Researcher: The site on zebrafish TBCC domain-containing protein 1 (tbccd1) combines aromatic and aliphatic side chains on strands, which need nonpolar cover, with polar groups that need hydrogen-bond partners. How can an antibody Fv serve both?

The target is: PPGSRLVLMSQVCKQTLAKDSEKLNDVNIKLHRCSEAFIYLLSPLWSVTLDKCRNSTLVLGPVRTSVHIQSCENVRVVCVAGRLTIGGSFNCTIHSLTPTRPLLLPGNASLTLGPFHTQYPTLEDHMASAGLAVVPNLWNQPLLFGV

The starting Fv is: VH: QVQLVQSGAEVKKPGASVKVSCKASGYTFTRYAMNWMRQAPGQGLEWMGWIIPILGIATYADKFQGRVTFTLDTSISTAYMELSRLRSDDTAVYYCARDYGFTWEFDYWGQGTLVTVSS VL: DVVMTQSPLSLPVTLGQPASISCRSSQSLVHSDGNTYLHWYLQKPGQSPQLLIYKVSNRDSGVPDRFSGSGSGTDFTLKISRVEAEDVGVYYCMQGTYYPYTFGQGTKLEIK

Predicted structure:
């Protein structure tokens, strides 16, 4: 069933990890303590958490529920997501398409938010699968919470 | 058919910059990373870094960090490599190569661009 | 950085005879995804390099079956069962598991 599985990707270091398999469809992803990594997950996903990652780049297929970025440093994220939450993170760049206001929790510094710019042949199908087709983009309307 | 066509040979003086182009055709430019390698005369191959067209995000080998810049013009399916503060030991043939599926299988290479740095 | 060491660096071979090239890495090339990103390239005289073998043992499209790759972990081998004149050039192993991605020094194959 959708959203019932968790895939943990821990301590990926100095590697490129690229997955576009249907086996990742509607899976919860946790990236933990990854460093100097390039991670491409080009499937429609249920949720994504980045925790304690540094010096890394993530490109995600559309995420139905939420992308949560916590305690990251020098990380670049490209995503389409239902919700985007960032906390405790330094010098990170997030390019997003999200129909909800990005939520900025305490502990952030030197964040750059930008619009989602990318396009690839299966992107529209993946966005529809995640329930994010034809939605407004609120990337530039962050909400500070708990500050 | 996949093709990577590079710009012509360059002669430069030490301290100058050079910008090499690599025009791609026959495939969806934004789906594949573009890599840059060089080969000094009579020497082996050296990886310089790569750029992901979908984001325009580049990664450079430490040796070249601060001197090399990779850019793209996706409207004409062209990648660029600019190397600054040239030294005589930068004399080499510079290659672009497409990365198949993020596996570092360089399945198509440009024809190479000779850059000669001499006083 | 992962150091890739090839042997021999020069390989004179009689036409029709087998050839073998060794490649050793300074650390295991097994990626966290289970694959081993060890590739072989051939650079013929005056040409750009061309992909020969990918992920240890898979021949690229159009590569003759006299070429085979094998190995695991840190030790890899490229074999040519019967050397032909068109096989002349410099052979490079390359690892794509850990950046910076690195090449071996090259093995120059020549016909005696």
């Amino acid at each position: 069933p959708p959203g019932s599985r968790l895939v943990l990707m821990s301590q990926v270091c100095k590697q490129t990890l690229a997955k576009d398999s249907e086996k990742l469809n509607d899976v919860n992803i946790k990236l933990h303590r990854c460093s100097e990594a390039f991670i491409y997950l080009l499937s429609p996903l249920w949720s994504v958490t980045l925790d304690k990652c540094r010096n890394s780049t993530l490109v995600l297929g559309p995420v139905r529920t939420s992308v949560h970025i916590q305690s990251c440093e020098n990380v670049r994220v490209v995503c389409v997501a239902g919700r985007l939450t960032i906390g405790g993170s330094f010098n990170c760049t997030i390019h997003s398409l999200t129909p909800t206001r990005p939520l900025l929790l305490p502990g952030n510094a030197s964040l750059t938010l930008g619009p989602f710019h990318t396009q690839y042949p299966t992107l529209e199908d993946h966005m529809a699968s995640a329930g994010l087709a034809v939605v407004p983009n609120l990337w530039n309307q962050p909400l500070l919470f708990g500050v | 058919q996949v093709q990577l066509v590079q710009s012509g040979a360059e002669v430069k003086k030490p301290g100058a910059s050079v910008k090499v182009s690599c025009k791609a055709s026959g495939y969806t430019f934004t789906r594949y990373a573009m890599n840059w390698m060089r080969q000094a005369p009579g020497q082996g191959l050296e990886w310089m870094g790569w750029i992901i067209p979908i984001l325009g995000i580049a990664t450079y080998a430490d040796k070249f960090q601060g001197r090399v810049t990779f850019t793209l013009d996706t409207s004409i399916s062209t990648a660029y490599m600019e190397l600054s503060r040239l030294r005589s030991d930068d004399t080499a043939v510079y290659y672009c190569a497409r990365d198949y599926g993020f596996t570092w299988e360089f399945d198509y290479w440009g024809q190479g661009t000779l850059v000669t740095v001499s006083s | 950085d992962v150091v890739m060491t090839q042997s021999p660096l020069s390989l004179p071979v009689t036409l029709g005879q087998p050839a073998s090239i060794s490649c050793r890495s300074s650390q295991s090339l097994v990626h966290s995804d289970g694959n081993t990103y060890l590739h072989w390239y051939l650079q013929k005289p005056g040409q750009s390099p061309q992909l020969l073998i990918y992920k240890v043992s898979n021949r690229d499209s159009g590569v003759p079956d006299r070429f085979s790759g094998s190995g695991s972990g840190t030790d890899f081998t490229l074999k040519i069962s019967r050397v032909e004149a068109e096989d002349v050039g410099v052979y490079y192993c390359m690892q794509g598991t850990y950046y910076p991605y690195t090449f071996g020094q090259g093995t120059k194959l020549e016909i005696k």

Modeller: None of these binders has been made or tested; all structures and binding effects are predictions. Numbering is sequential along each chain, and binder residues are marked VH or VL. Initially, VH covers target F38 and Y40, while VL hydrogen-bonds to target K14, Q15 and T16. Each round is compared with the parent, the best design so far.

Researcher: Can I order VH I52→S, L55→F and T59→K without losing binding?

Modeller: Yes, binding is predicted to improve, and this becomes the parent. VH F55 keeps leucine's contact with target V59 and adds target V78, H117 and T118. VH S52 largely gives up isoleucine's packing against target F38 and Y40, while VH 59 still meets target F38. The larger ring plausibly helps, but the mutations share the credit.

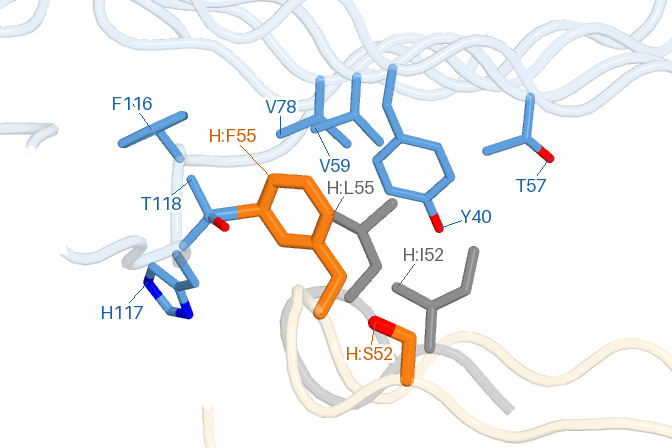
VH L55→F and I52→S near target Y40, V59, V78 and H117, with old side chains gray, new ones orange and target residues blue. Each close-up shows one of several predicted models, with close polar atoms joined by dashes; the description keeps to bonds found in a majority of the models.

Researcher: Say what VH I57→T, A58→E and K59→T do to the interaction.

Modeller: They loosen it in the prediction, so the parent stays. VH 57 trades packing against target F38 for a hydrogen bond to target Y40, and VH F55 shifts from target V78 and H117 toward Y40 and L42. VH 58 and 59 keep their contacts. No single cause stands out.

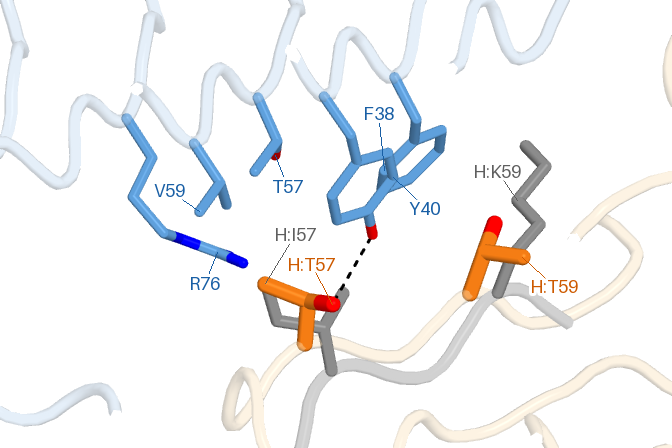
VH I57→T and K59→T near target F38 and Y40.

Researcher: I need a binder at least as good as the parent. Does VH A58→T, K59→T and T103→K clear that bar?

Modeller: No, its predicted binding falls short. Contacts at the mutated positions hardly change, though VH F102 loses target T16. Both setbacks so far remove VH K59, which makes that loss a suspect.

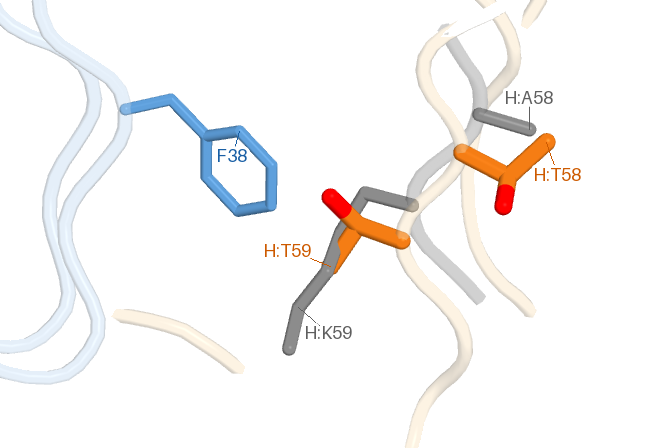
VH K59→T and A58→T beside target F38.

Researcher: Give me a call on VH A58→T with VL N35→K: keep, cut or indifferent?

Modeller: Indifferent; computed binding is flat, and the parent stays. VH 58 only grazes target F38 either way, and VL 35 makes no lasting contact. VH A58→T therefore seems an unlikely cause of the previous drop.

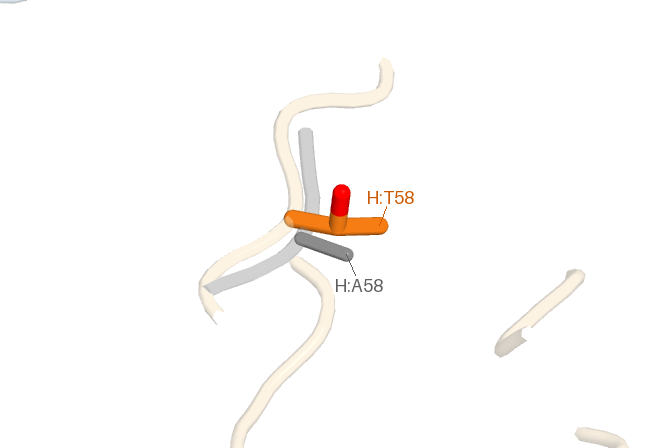
VH A58→T, with no target residue close enough to draw.

Researcher: Can I safely order VH A58→T, K59→T and G101→R?

Modeller: No, predicted binding drops sharply. VH R101 forms a salt bridge with target D20 where glycine had no stable contact, and VH 58 and 59 touch the target as before. The contacts don't explain the drop. Replacing a flexible glycine may strain CDR-H3, adding to any cost of losing VH K59.

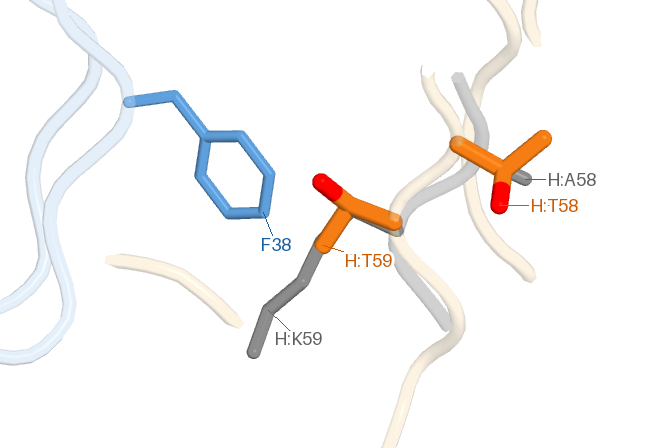
VH K59→T and A58→T next to target F38.

Researcher: What do VH I57→T, A58→E and T103→K, with VL N35→K and Y37→W, do to the interaction?

Modeller: They tighten it slightly in the model, giving a new parent. VH T57 again exchanges target F38 packing for the hydrogen bond to target Y40; the other mutated residues make little or no contact. VH K59 is retained this time, which may explain the contrast with round two, although the accompanying mutations could matter too.

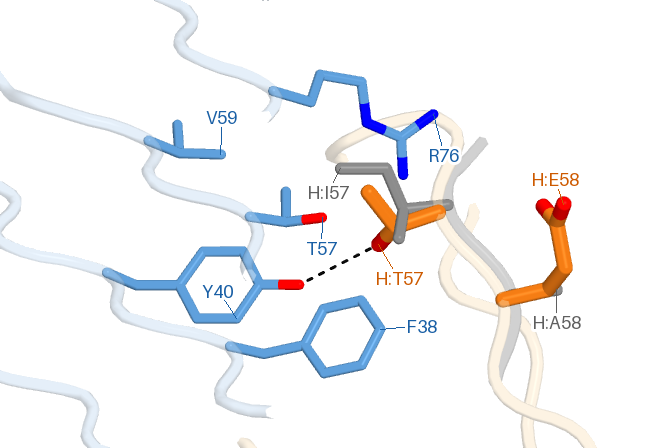
VH I57→T and A58→E near target F38, Y40 and R76.

Researcher: Does VL D33→E with W37→Y at least equal the parent?

Modeller: Yes, it matches it in predicted binding, without replacing it. The longer VL E33 rests against target L17, which aspartate only brushes, while VL S32 loses target V12. Neither ring at VL 37 engages the target.

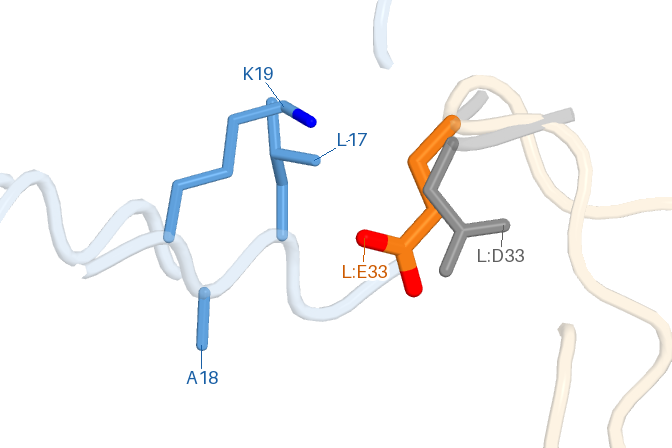
VL D33→E beside target L17, A18 and K19.

Researcher: Keep, cut or indifferent: VH R31→M, F55→Y and K59→F, with VL Y98→W and Y99→Q?

Modeller: Indifferent; modelled binding is level, so none carries forward. VH 31 still meets target P121, VH 59 still meets target F38, and VH Y55 adds target Y120. VL W98 adds target Q15. VL Q99 loses target F38 but keeps the hydrogen bonds to target K14 and T16, gaining another to the backbone of target E36. These replacements seem to do much the same jobs, though gains could mask losses.

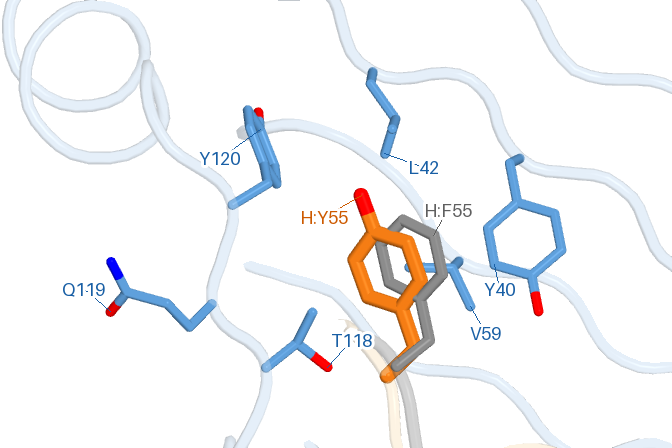
VH F55→Y among target Y40, L42, V59 and Y120.

Researcher: Can I order VH E105→Y with VL W37→Y and retain binding?

Modeller: Yes, binding is expected to hold steady, and the parent stays. Neither position has a persistent target contact before or after. VL S32 again loses target V12, apparently at little cost.

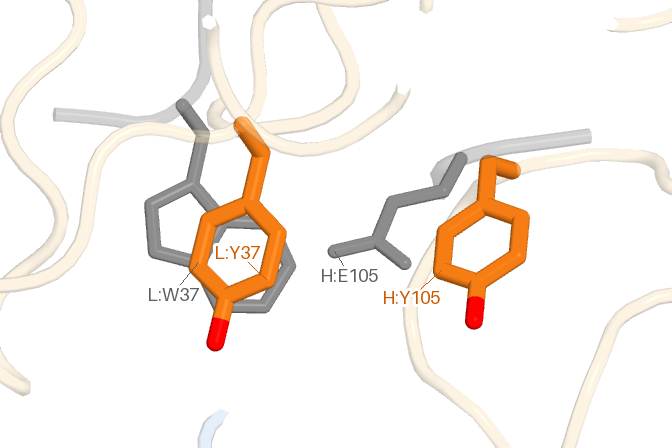
VH E105→Y and VL W37→Y, with no target residue near enough to draw.

Researcher: Say what VH A33→Y with VL W37→Y does.

Modeller: It loosens the predicted interaction and is dropped. VH Y33 gains a hydrogen bond to target Y40, which alanine doesn't engage. Since VL W37→Y appears in two neutral rounds, suspicion falls on VH Y33, whose bulk may cost more than its bond returns.

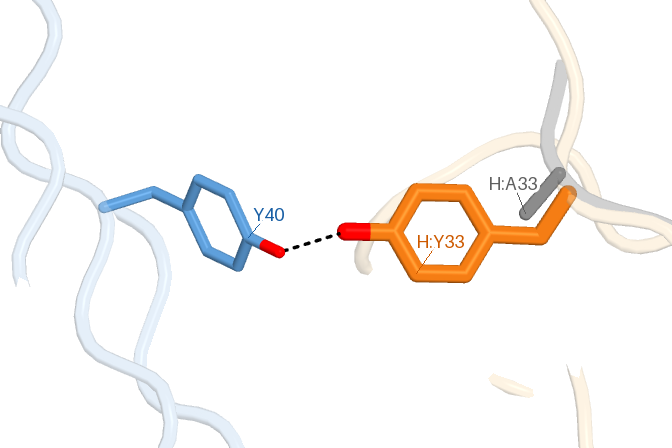
VH A33→Y beside target Y40.

Researcher: Does VH T30→S, A33→V and G56→D, with VL Q27→E and W37→Y, clear the parent's bar?

Modeller: Yes, it surpasses it in predicted binding and becomes the parent. VH D56 brushes target H117 as well as target R76, which glycine already grazes. The other mutated positions make no steady contact, so the gain is hard to assign. Aspartate may suit the nearby positive charge, or valine may support the loops.

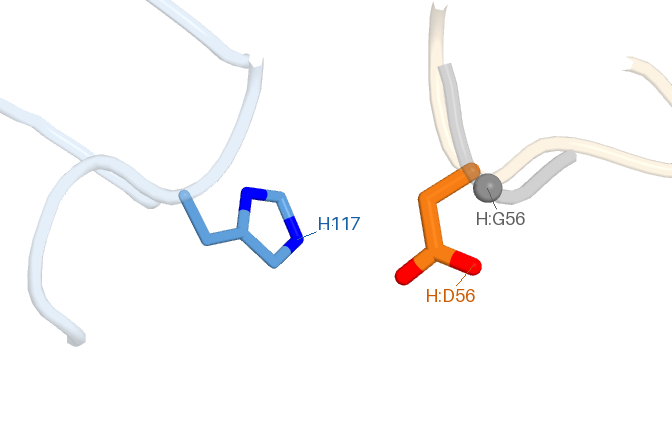
VH G56→D near target H117.

Researcher: What is your call on VH M34→I with VL G34→D?

Modeller: Indifferent; predicted binding is flat, and neither is kept. Both positions lack stable target contacts before and after.

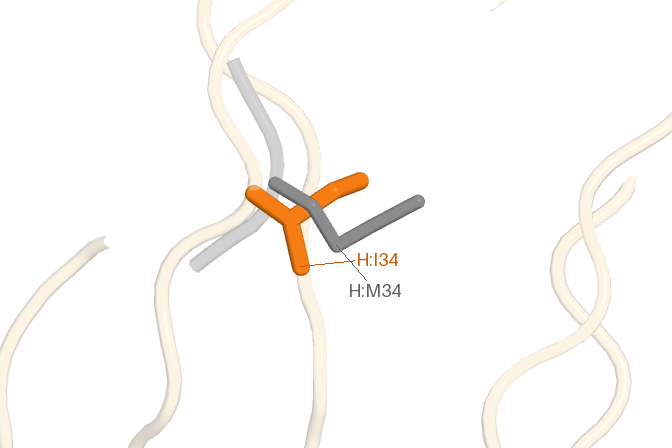
VH M34→I, with no target residue within drawing range.

Researcher: Can I order that pair plus VL E27→Q without losing binding?

Modeller: Yes, computed binding holds, and the parent stays. None of the three engages the target, and the result suggests that VL E27 contributes little to the earlier gain.

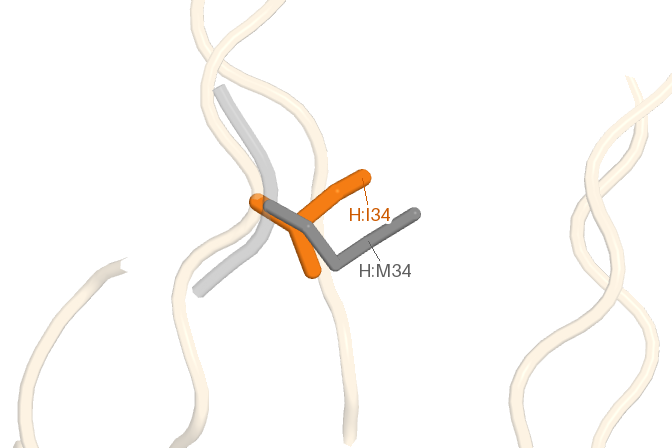
VH M34→I, shown with no target residue nearby.

Researcher: What does VL Y99→S do to the interaction?

Modeller: It probably loosens it, though the prediction is uncertain, and tyrosine stays. Serine keeps the backbone hydrogen bond with target K14 but loses the packing against target K14, Q15 and F38. The hydrogen bond to target T16 passes to VL Y101, while VL T97 and Y98 also lose contacts. Serine seems too short to span this patch.

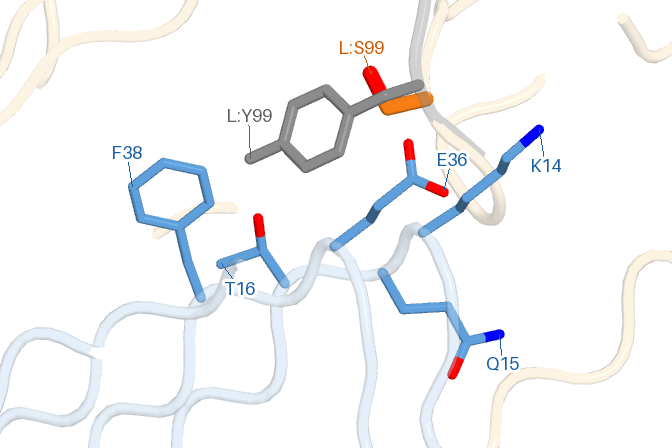
VL Y99→S near target K14, Q15, T16 and F38.

Researcher: Is VH M34→I alone at least as good as the parent?

Modeller: Yes, predicted binding matches, but it isn't adopted. Neither side chain engages the target, and VL Y98 slips from target K14 without evident cost.

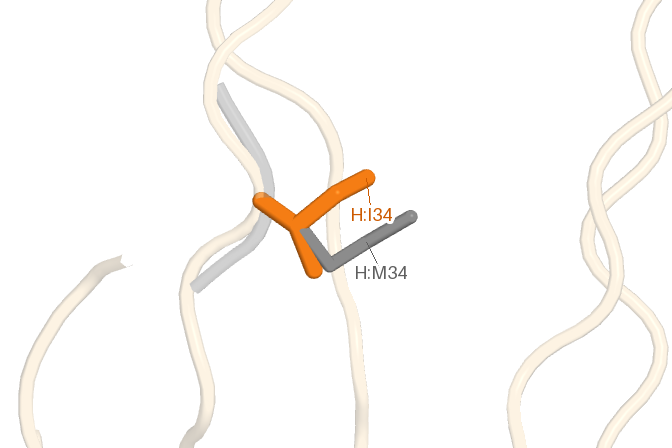
VH M34→I, with no target residue close enough to show.

Researcher: Which design is best overall?

Modeller: The parent from round eleven, predicted to bind far better than the start, with moderate confidence in its interface. It carries VH T30→S, A33→V, I52→S, L55→F, G56→D, I57→T, A58→E, T59→K and T103→K, plus VL Q27→E and N35→K.

Its sequence is: VH: QVQLVQSGAEVKKPGASVKVSCKASGYTFSRYVMNWMRQAPGQGLEWMGWISPIFDTEKYADKFQGRVTFTLDTSISTAYMELSRLRSDDTAVYYCARDYGFKWEFDYWGQGTLVTVSS VL: DVVMTQSPLSLPVTLGQPASISCRSSESLVHSDGKTYLHWYLQKPGQSPQLLIYKVSNRDSGVPDRFSGSGSGTDFTLKISRVEAEDVGVYYCMQGTYYPYTFGQGTKLEIK

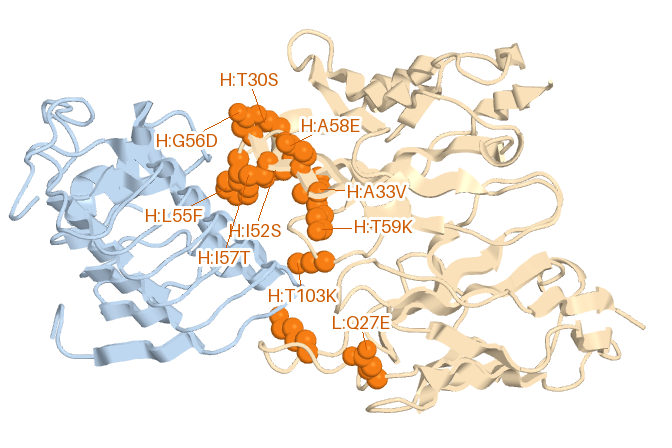
The final complex, with the target pale blue, the binder pale orange and side chains that differ from the start as orange spheres.

Researcher: What does this target want from a binder?

Modeller: The predictions favor aromatic cover over its strands: VH F55 against target Y40, L42, V59 and Y120, VH W50 against target F38, and VH F102 and W104 around target T16. VH T57 offers target Y40 a hydrogen bond. VH 59 seems to suit a sizeable side chain such as lysine or phenylalanine.

Along target K14 to T16, they favor hydrogen bonds from VL H31, S32, T97 and Y99. VL 99 appears to need both reach and a polar tip, as in tyrosine or perhaps glutamine.

They disfavor the combinations containing threonine at VH 59, tyrosine at VH 33 or arginine at VH 101, even where a new hydrogen bond or salt bridge forms.